Designing a minibinder against a Lysobacter recombinase family protein

The starting design is an 85-residue minibinder with three helices, set against a recombinase family protein from Lysobacter, possibly a single domain of it. All structures and outcomes here come from computation, and none has been measured.

Target sequence: MTTPLRIAVYCQTSVASPDHITVQRVTLVETLNQCCDVTPILSIYIDDGYCAHSQNRPGLQRLLQAAEARQIDCIAVLGRQHLSAKACDYEELMRVLEQKYRVSIMECEQAPVRIVRGAA

Starting design: MSEEARKAFKRRLEKLLRAAERQMKEKKSKEEIEEFLDKREKKAEENKKNMKFDPGDDSGDSDFLKILAMVVKIVIEKLREFLKQ

This is the structural model for those sequences.
């Protein structure tokens, strides 16, 4: 029995650009449809014009609330730089997501698509 | 759409097409290839049906769905051209 993944698609730019957000959104959805055998259930979160180190990222805040509520299985981004400007902050976020909320990160610009999970 | 965004979109679309070609080349028969193409169309329809929308912001989502449908059509058209060789 295979159930569809519930995937939070996260799009972020540091300088506001609705066009680049659209490019990210389309790229992510098509990539996920290529990668997932069963079509995923998608929810879209956007931070247009927010630096990746900013504490005020309302799209990310709502995404993390959905993770806490156990509403998602994976977060899909083009690359880790959209979630965090620093590797150490990314590693901490990844650890919390995997260990506390059981949420994986998919880095969709990688070929093949890379699912990032914490240690087994 | 800005020139920078259009170039980024074209680059990413080319990558998506190459990945789809690789997946199609793994199929062993015409029937398997047609099944692969039908499945891709079904996924696009399921996205349209199941994707979560913000009730207060429908303008951006509408444009996004139109662009997504165009990308799916382009990918399928290119893959069908590949079958003709």
């Amino acid at each position: 029995m295979t159930t569809p993944l519930r995937i939070a698609v996260y799009c972020q730019t540091s300088v506001a650009s609705p066009d680049h957000i659209t490019v990210q959104r389309v790229t992510l959805v098509e990539t996920l449809n290529q990668c997932c055998d069963v079509t995923p259930i998608l929810s879209i979160y956007i931070d247009d014009g927010y630096c990746a180190h900013s504490q005020n990222r309302p799209g990310l805040q709502r995404l993390l609330q959905a993770a806490e509520a156990r509403q998602i299985d994976c977060i899909a981004v083009l690359g880790r730089q959209h979630l965090s400007a620093k590797a150490c902050d990314y590693e901490e976020l990844m650890r919390v997501l995997e260990q506390k909320y059981r949420v994986s990160i998919m880095e969709c610009e990688q070929a093949p698509v890379r699912i990032v999970r914490g240690a087994a | 759409m800005s020139e920078e965004a259009r170039k980024a979109f074209k680059r990413r679309l080319e990558k998506l097409l190459r990945a789809a070609e690789r997946q199609m080349k793994e199929k062993k028969s015409k029937e398997e290839i047609e099944e692969f193409l039908d499945k891709r169309e079904k996924k696009a329809e399921e996205n349209k049906k199941n994707m979560k929308f913000d009730p207060g912001d429908d303008s951006g989502d509408s444009d996004f769905l139109k662009i997504l449908a165009m990308v799916v059509k382009i990918v399928i058209e290119k893959l069908r051209e590949f079958l003709k060789q």

The binder's first and third helices lie along the target helix running from Asp19 to Cys35, covering its Val23, Val26 and Val29. The binder's second helix meets the target's Asn33 and Thr39, and the loop that follows pairs with a target strand at Leu42. Each variant is compared with the parent, the best design so far. Substituted residues always belong to the binder, and the partners they touch belong to the target.

1. What happens with Arg12Gln, Lys43Met and Val72His together? Arg12 rests on Thr27 and forms a salt bridge with Glu109. Lys43 lies against Asn33 and Thr39 and hydrogen-bonds to the backbone of Asn33 and Cys36, while Val72 only grazes Glu30. Result: Predicted affinity increases, and this variant becomes the parent. Gln12 keeps Thr27 and hydrogen-bonds to Glu109, Met43 packs against Asn33, Cys36 and Thr39, and His72 remains at the fringe of Glu30. Nonpolar packing at position 43 may help, but this variant cannot apportion the credit.

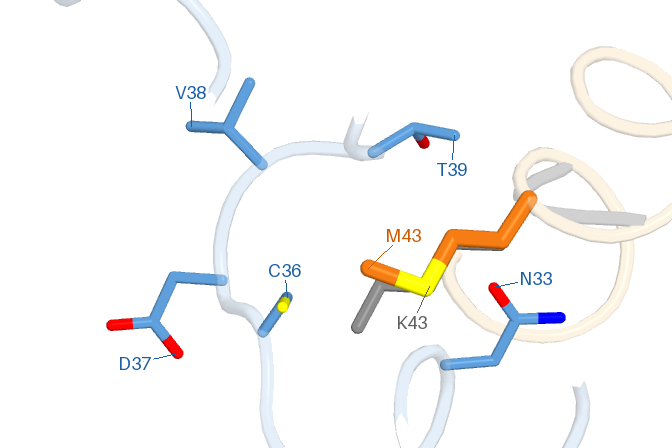
Lys43Met near the target's Asn33, Cys36 and Thr39, with the old side chain in gray, the new one in orange and target residues in blue. Throughout, dashed lines are the polar contacts of just the one model drawn; the text goes by what most predictions agree on, which may be fewer bonds.

2. How does Lys52His fare? Lys52, in the binder's loop, pairs its backbone with Leu42 and Ile44 and leans on Ser43. Result: The prediction is essentially unchanged, and the parent stays. His52 loses Ser43 but keeps the pairing, and the binder's Asn50 adds a backbone bond to Leu42. Main-chain bonds need no particular side chain, which may explain the tolerance.

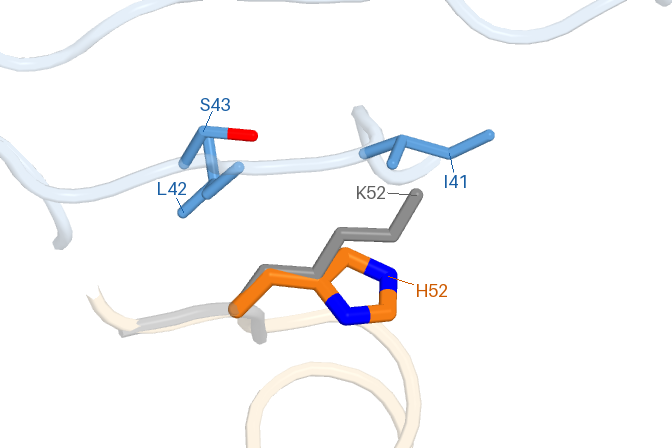
Lys52His beside the target's Ile41, Leu42 and Ser43.

3. What if Lys52His is joined by Met43Lys and Ile67Ala? Lys52 lies along the target strand, Met43 covers Asn33, Cys36 and Thr39, and Ile67, in the third helix, touches Val26. Result: The calculation shows no clear preference, so the parent is kept. Lys43 regains its bonds to the target backbone, His52 stays paired, and Ala67 scarcely reaches Val26. Either each change matters little here or their effects offset one another.

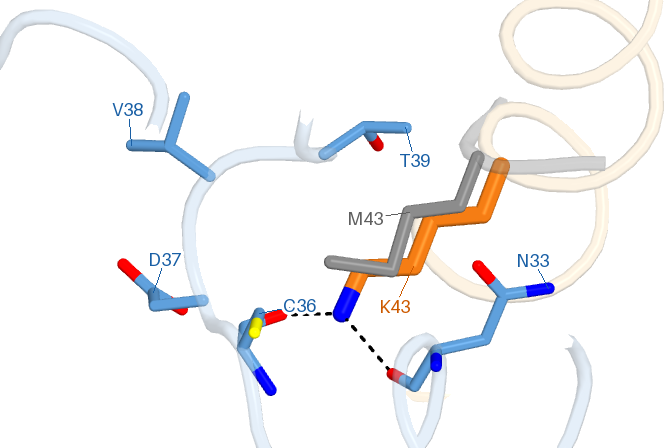
Met43Lys with the target's Asn33, Cys36 and Thr39.

4. What does Asn47Gln do? Asn47, in the second helix, hydrogen-bonds to Asn33. Result: Predicted affinity stays about level, and the substitution is not adopted. The longer amide keeps Asn33, bonds to the backbone of Pro40 and touches Leu42. Added contacts need not bring a computed gain, perhaps because a more flexible side chain costs more to hold still.

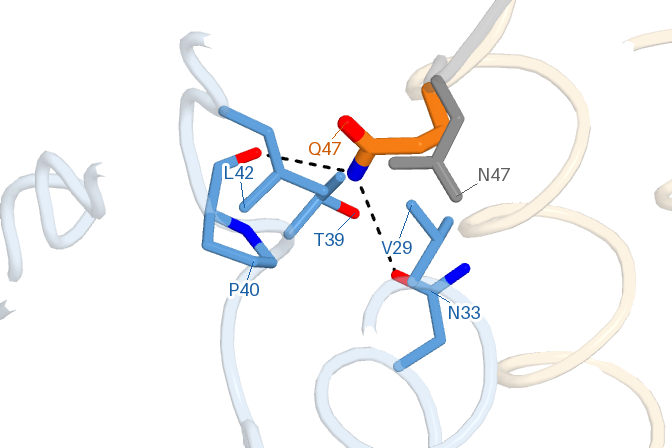
Asn47Gln among the target's Asn33, Pro40 and Leu42.

5. How do Glu4Tyr, Asp54Tyr and Phe64Val compare with the parent? Glu4 brushes His20. Asp54 pairs its backbone with Ile44, lies against Tyr45 and forms a salt bridge with Arg62. Phe64 covers Arg25 and Val26. Result: This variant is expected to be a weaker binder and is set aside. Tyr4 packs against His20 and Tyr54 keeps the strand pairing, but the salt bridge is gone and Val64 no longer reaches Val26. Lost charge pairing, lost hydrophobic cover or both could be responsible.

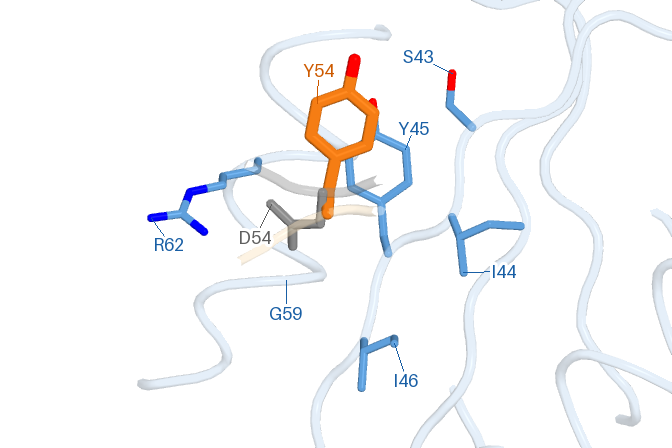
Asp54Tyr near the target's Ile44, Tyr45 and Arg62.

6. What follows from Arg40Ser, Asp54Ser and Asp58Asn? Arg40 and Asp54 form salt bridges with Glu30 and Arg62, respectively, while Asp58 has no steady partner. Result: The combination is disfavored by the calculation and dropped. Ser54 holds Ile44 and Tyr45 but loses Arg62, and neither Ser40 nor Asn58 settles against the target. The missing salt bridges are plausible causes, though neither is tested alone.

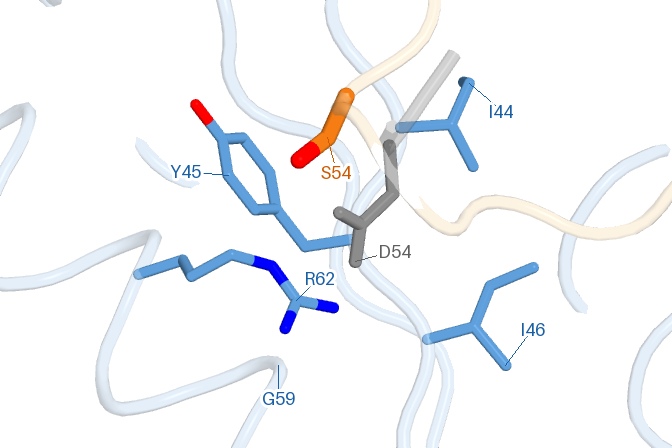
Asp54Ser with the target's Ile44, Tyr45 and Arg62.

7. What is the effect of Ala19Arg? Ala19, in the first helix, makes only glancing contact with Gln34. Result: The model finds the variant more likely to bind, making it the new parent. Arg19 packs along Gln34 and hydrogen-bonds to it, to Thr31 and to the backbone of Gln110. Its length and hydrogen-bond donors probably suit a polar patch that alanine cannot reach.

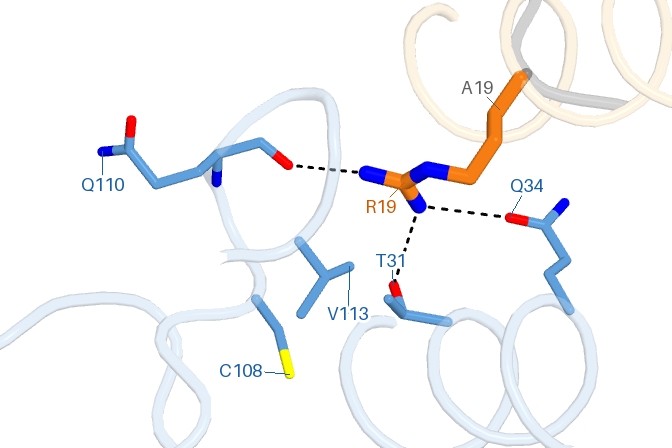
Ala19Arg facing the target's Thr31, Gln34 and Gln110.

8. What about Ala8Met, earlier in the same helix? Ala8 sits just at the edge of His20 and Val23. Result: The substitution is computed to be favorable and is carried forward. Met8 packs onto Val23, so the likely benefit is fuller burial of a hydrophobic target side chain.

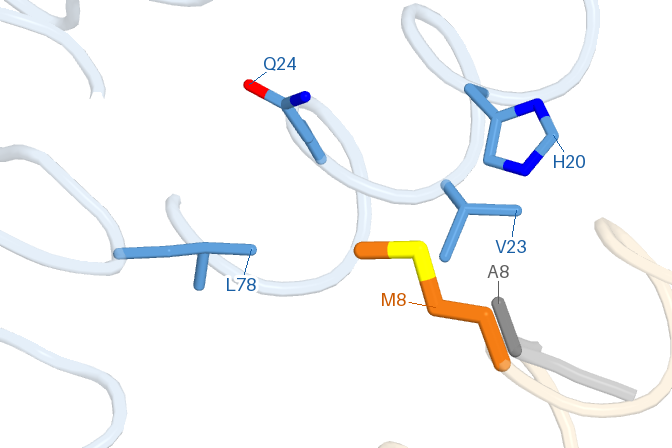
Ala8Met near the target's His20 and Val23.

9. What do Leu16Gln, Asn47Ser and Phe64His do together? Leu16 lies against Glu30 and Thr31, with a backbone bond to Gln34. Asn47 now touches Leu42, and Phe64 covers Arg25 and Val26. Result: Predicted affinity decreases sharply, and the parent stands. Gln16 adds hydrogen bonds to Thr31 and Gln34, and His64 bonds to Arg25 but leaves Val26. Ser47 makes only faint contact, and the binder's Asp61 loses its salt bridge with Arg25. The new polar bonds probably fail to repay the lost hydrophobic burial, though no single substitution can be blamed.

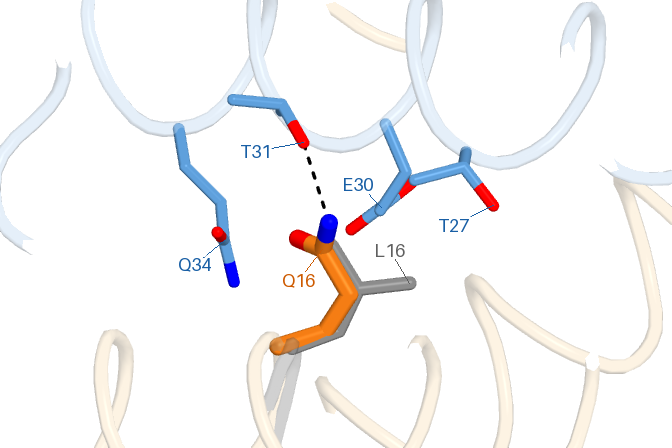
Leu16Gln against the target's Glu30, Thr31 and Gln34.

10. What happens when His72Val restores the starting residue? In the current parent, His72 packs against Glu30 and hydrogen-bonds to it. Result: The reversal is disfavored by the calculation, so histidine stays. Val72 hardly reaches Glu30 and has no side-chain donor, suggesting that this carboxylate is better served by a polar partner.

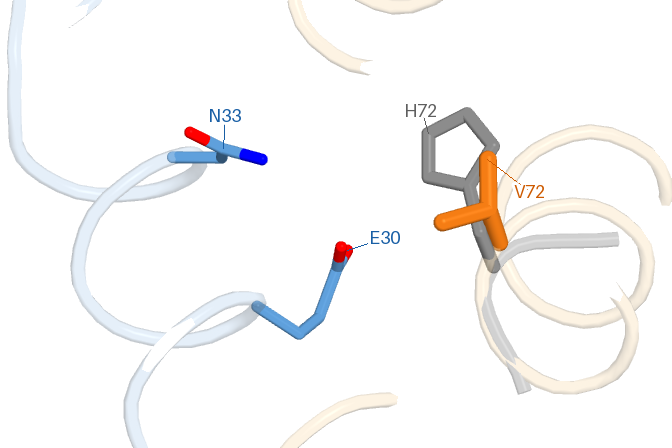
His72Val beside the target's Glu30 and Asn33.

11. How does the design respond to Met43Lys, Met51Ile and Pro55Asn? Met43 covers Asn33, Cys36 and Thr39, Met51 nestles among Val29, Leu42 and Ile44, and Pro55 has no lasting contact. Result: A weaker binder is expected, and the variant is discarded. Lys43 trades some packing for bonds to the target backbone, Ile51 loses Val29, and Asn55 just grazes Arg62. The binder's Phe64 picks up Val29 and Ile44, apparently without making up for the losses.

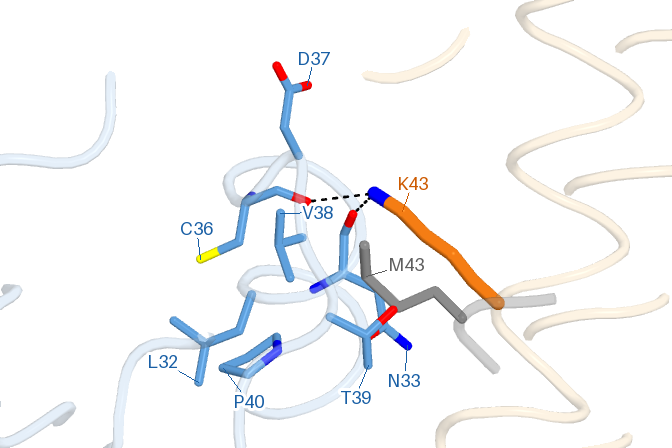
Met43Lys near the target's Asn33, Cys36 and Thr39.

12. And Met43Lys alone? Met43 again starts against Asn33, Cys36 and Thr39. Result: Predicted affinity decreases, so methionine is retained. Lys43 bonds to the backbone of Asn33 and Cys36 but packs only on Asn33. This site seems to prefer uncharged packing to a charge that must shed water, although the level outcome of variant 3 suggests that context matters.

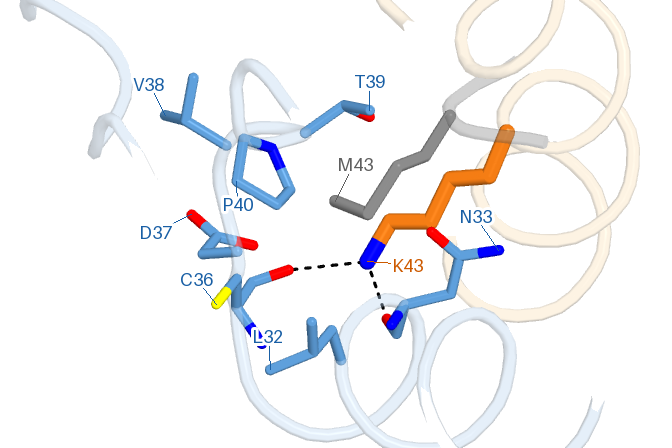
Met43Lys at the target's Asn33 to Thr39 segment.

13. What comes of Ser2Arg, Met43Val and Asn50Trp? Ser2 makes a backbone hydrogen bond to Asp19, Met43 occupies its site by Cys36, and Asn50 lightly touches Leu42. Result: By the model, this variant is far less likely to bind, and it goes no further. The binder cannot be placed reliably on the target, so there are no trustworthy contacts to explain the drop.

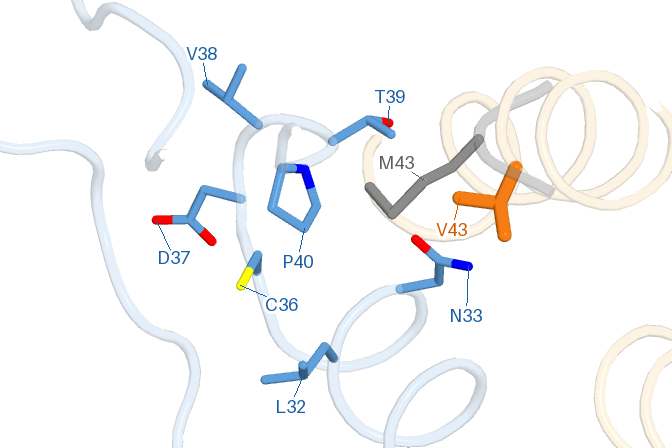
Met43Val with the target's Asn33, Cys36 and Thr39.

14. How does Lys52His behave in the current parent? Lys52 still pairs with Leu42 and Ile44 and touches Ser43. Result: Here it is computed to be unfavorable, and lysine remains. The local changes match those of variant 2, but the binder's Asp61 also loses its salt bridge with Arg25. That indirect loss may explain why a once neutral substitution now carries a cost.

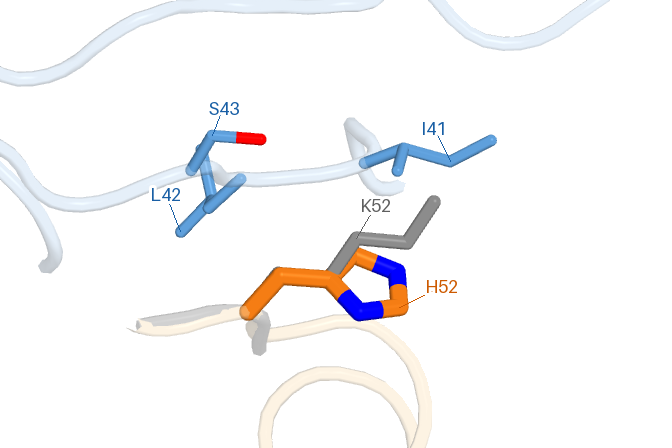
Lys52His along the target's Ile41, Leu42 and Ser43.

15. What do Lys39Phe, Arg40Lys and Leu68Met bring? Lys39 touches Asp37, and Leu68 covers Val26 and Val29. Arg40 now lies against Asn33 and hydrogen-bonds to the backbone of Asn33, Gln34 and Cys36. Result: The calculation disfavors the set, leaving the parent in place. Phe39 and Met68 keep the same partners, whereas Lys40 loses the hydrogen bonds. Arginine's broad guanidinium group may matter beyond its charge, though the other substitutions could contribute.

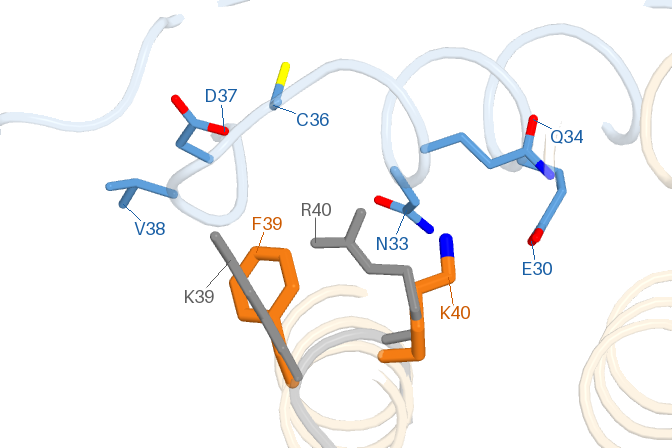
Arg40Lys and Lys39Phe near the target's Asn33, Gln34, Cys36 and Asp37.

16. What does Gln12Asn change? Gln12 rests on Thr27 and hydrogen-bonds to Glu109. Result: The variant is expected to be a weaker binder and is not kept. Asn12 bonds to Thr27 but loses Glu109. With the same amide on a shorter stem, reach is the likely difference.

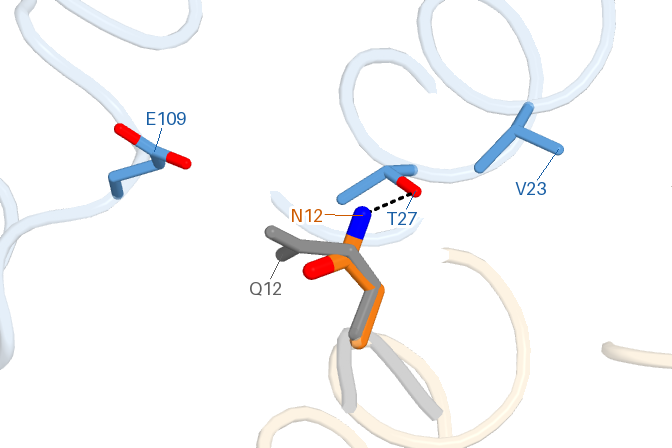
Gln12Asn with the target's Thr27 and Glu109.

17. Where do Arg19Asp, Asp54Asn and Ser59Ala lead? Arg19 packs and bonds with Gln34, Asp54 holds Ile44, Tyr45 and Arg62, and Ser59 hydrogen-bonds to Arg25. Result: Predicted affinity falls, and the parent is unchanged. Asp19 scarcely meets Gln34, Asn54 stays by the strand but loses Arg62, and Ala59 lets go of Arg25. Each removes a polar link, so the cost may be shared.

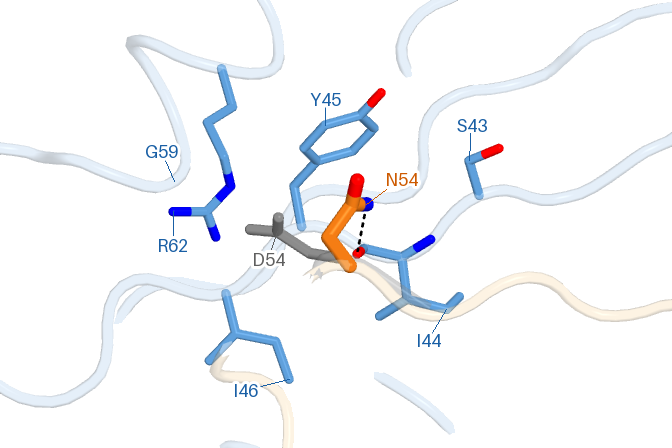
Asp54Asn beside the target's Ile44, Tyr45 and Arg62.

18. What happens with Met1Ser, Gln12Ala and Val71Ala? Met1 touches Asp19 and Val23, Gln12 spans Thr27 and Glu109, and Val71 sits on Val26. Result: The model rates this variant less likely to bind, and it is passed over. Ala12 keeps Thr27 but loses Glu109, Ser1 and Ala71 barely reach the target, and the binder's Ser2 releases Asp19. The smaller side chains probably leave the target helix less well covered.

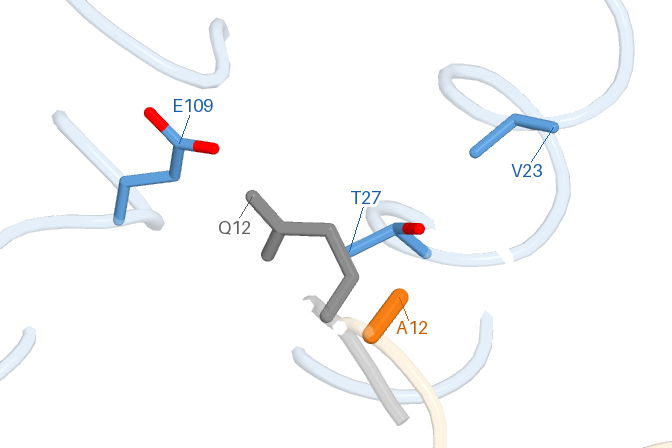
Gln12Ala near the target's Val23, Thr27 and Glu109.

19. How does Leu16Phe fare? Leu16 fits against Glu30 and Thr31, with its backbone bonded to Gln34. Result: The substitution is computed to be strongly unfavorable, and leucine stays. Phe16 keeps Glu30 and Gln34 but shifts from Thr31 to Thr27. The binder's Gln12 loses its bond to Glu109, and its Leu68 and Val71 come off Val26. The ring may be too bulky, disturbing how both helices sit.

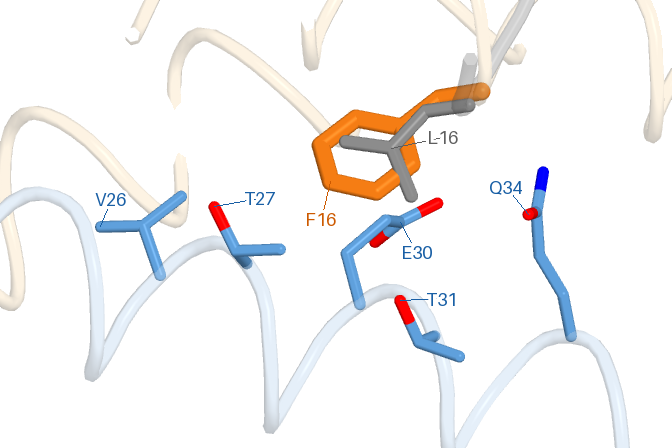
Leu16Phe among the target's Thr27, Glu30, Thr31 and Gln34.

The best design overall is variant 8, which carries Ala8Met, Arg12Gln, Ala19Arg, Lys43Met and Val72His. It is strongly favored over the start by the calculation, and its interface is predicted with confidence.

Final design: MSEEARKMFKRQLEKLLRRAERQMKEKKSKEEIEEFLDKREKMAEENKKNMKFDPGDDSGDSDFLKILAMVHKIVIEKLREFLKQ

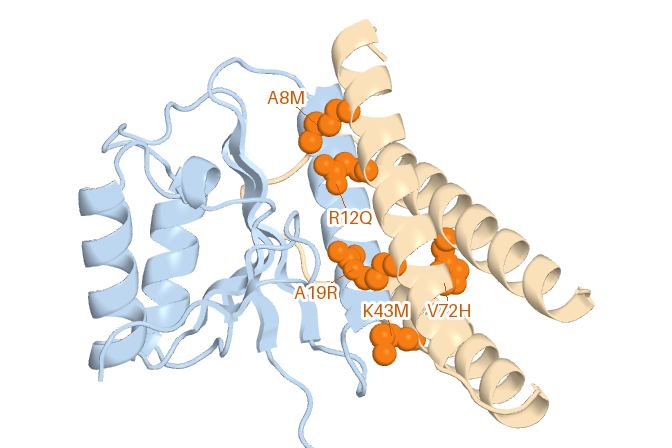
The whole final complex, with the target in pale blue, the binder in pale orange and side chains that differ from the start as orange spheres.

What, then, does this target want from a binder? The predictions favor nonpolar packing along its helix and the adjoining loop: Met8 on Val23, Leu16 against Glu30 and Thr31, and Met43 by Asn33, Cys36 and Thr39. They also favor polar side chains with enough reach: Gln12 for Glu109, Arg19 for Gln34 and His72 for Glu30. Single substitutions support each of these choices.

Less directly, the combined variants point toward keeping hydrophobic cover on the target's Val26 and Val29, supplied by the binder's Met51, Phe64, Leu68 and Val71. They also support Arg40 at the end of the target helix, and the acidic Asp54 and Asp61 opposite the target's Arg62 and Arg25. The binder's loop stays paired with the target strand at Leu42 and Ile44 in the best design. The predictions discourage an aromatic ring at binder position 16, shorter side chains at 12, lysine at 43 and valine at 72, and they warn against giving up snug packing merely to add hydrogen bonds.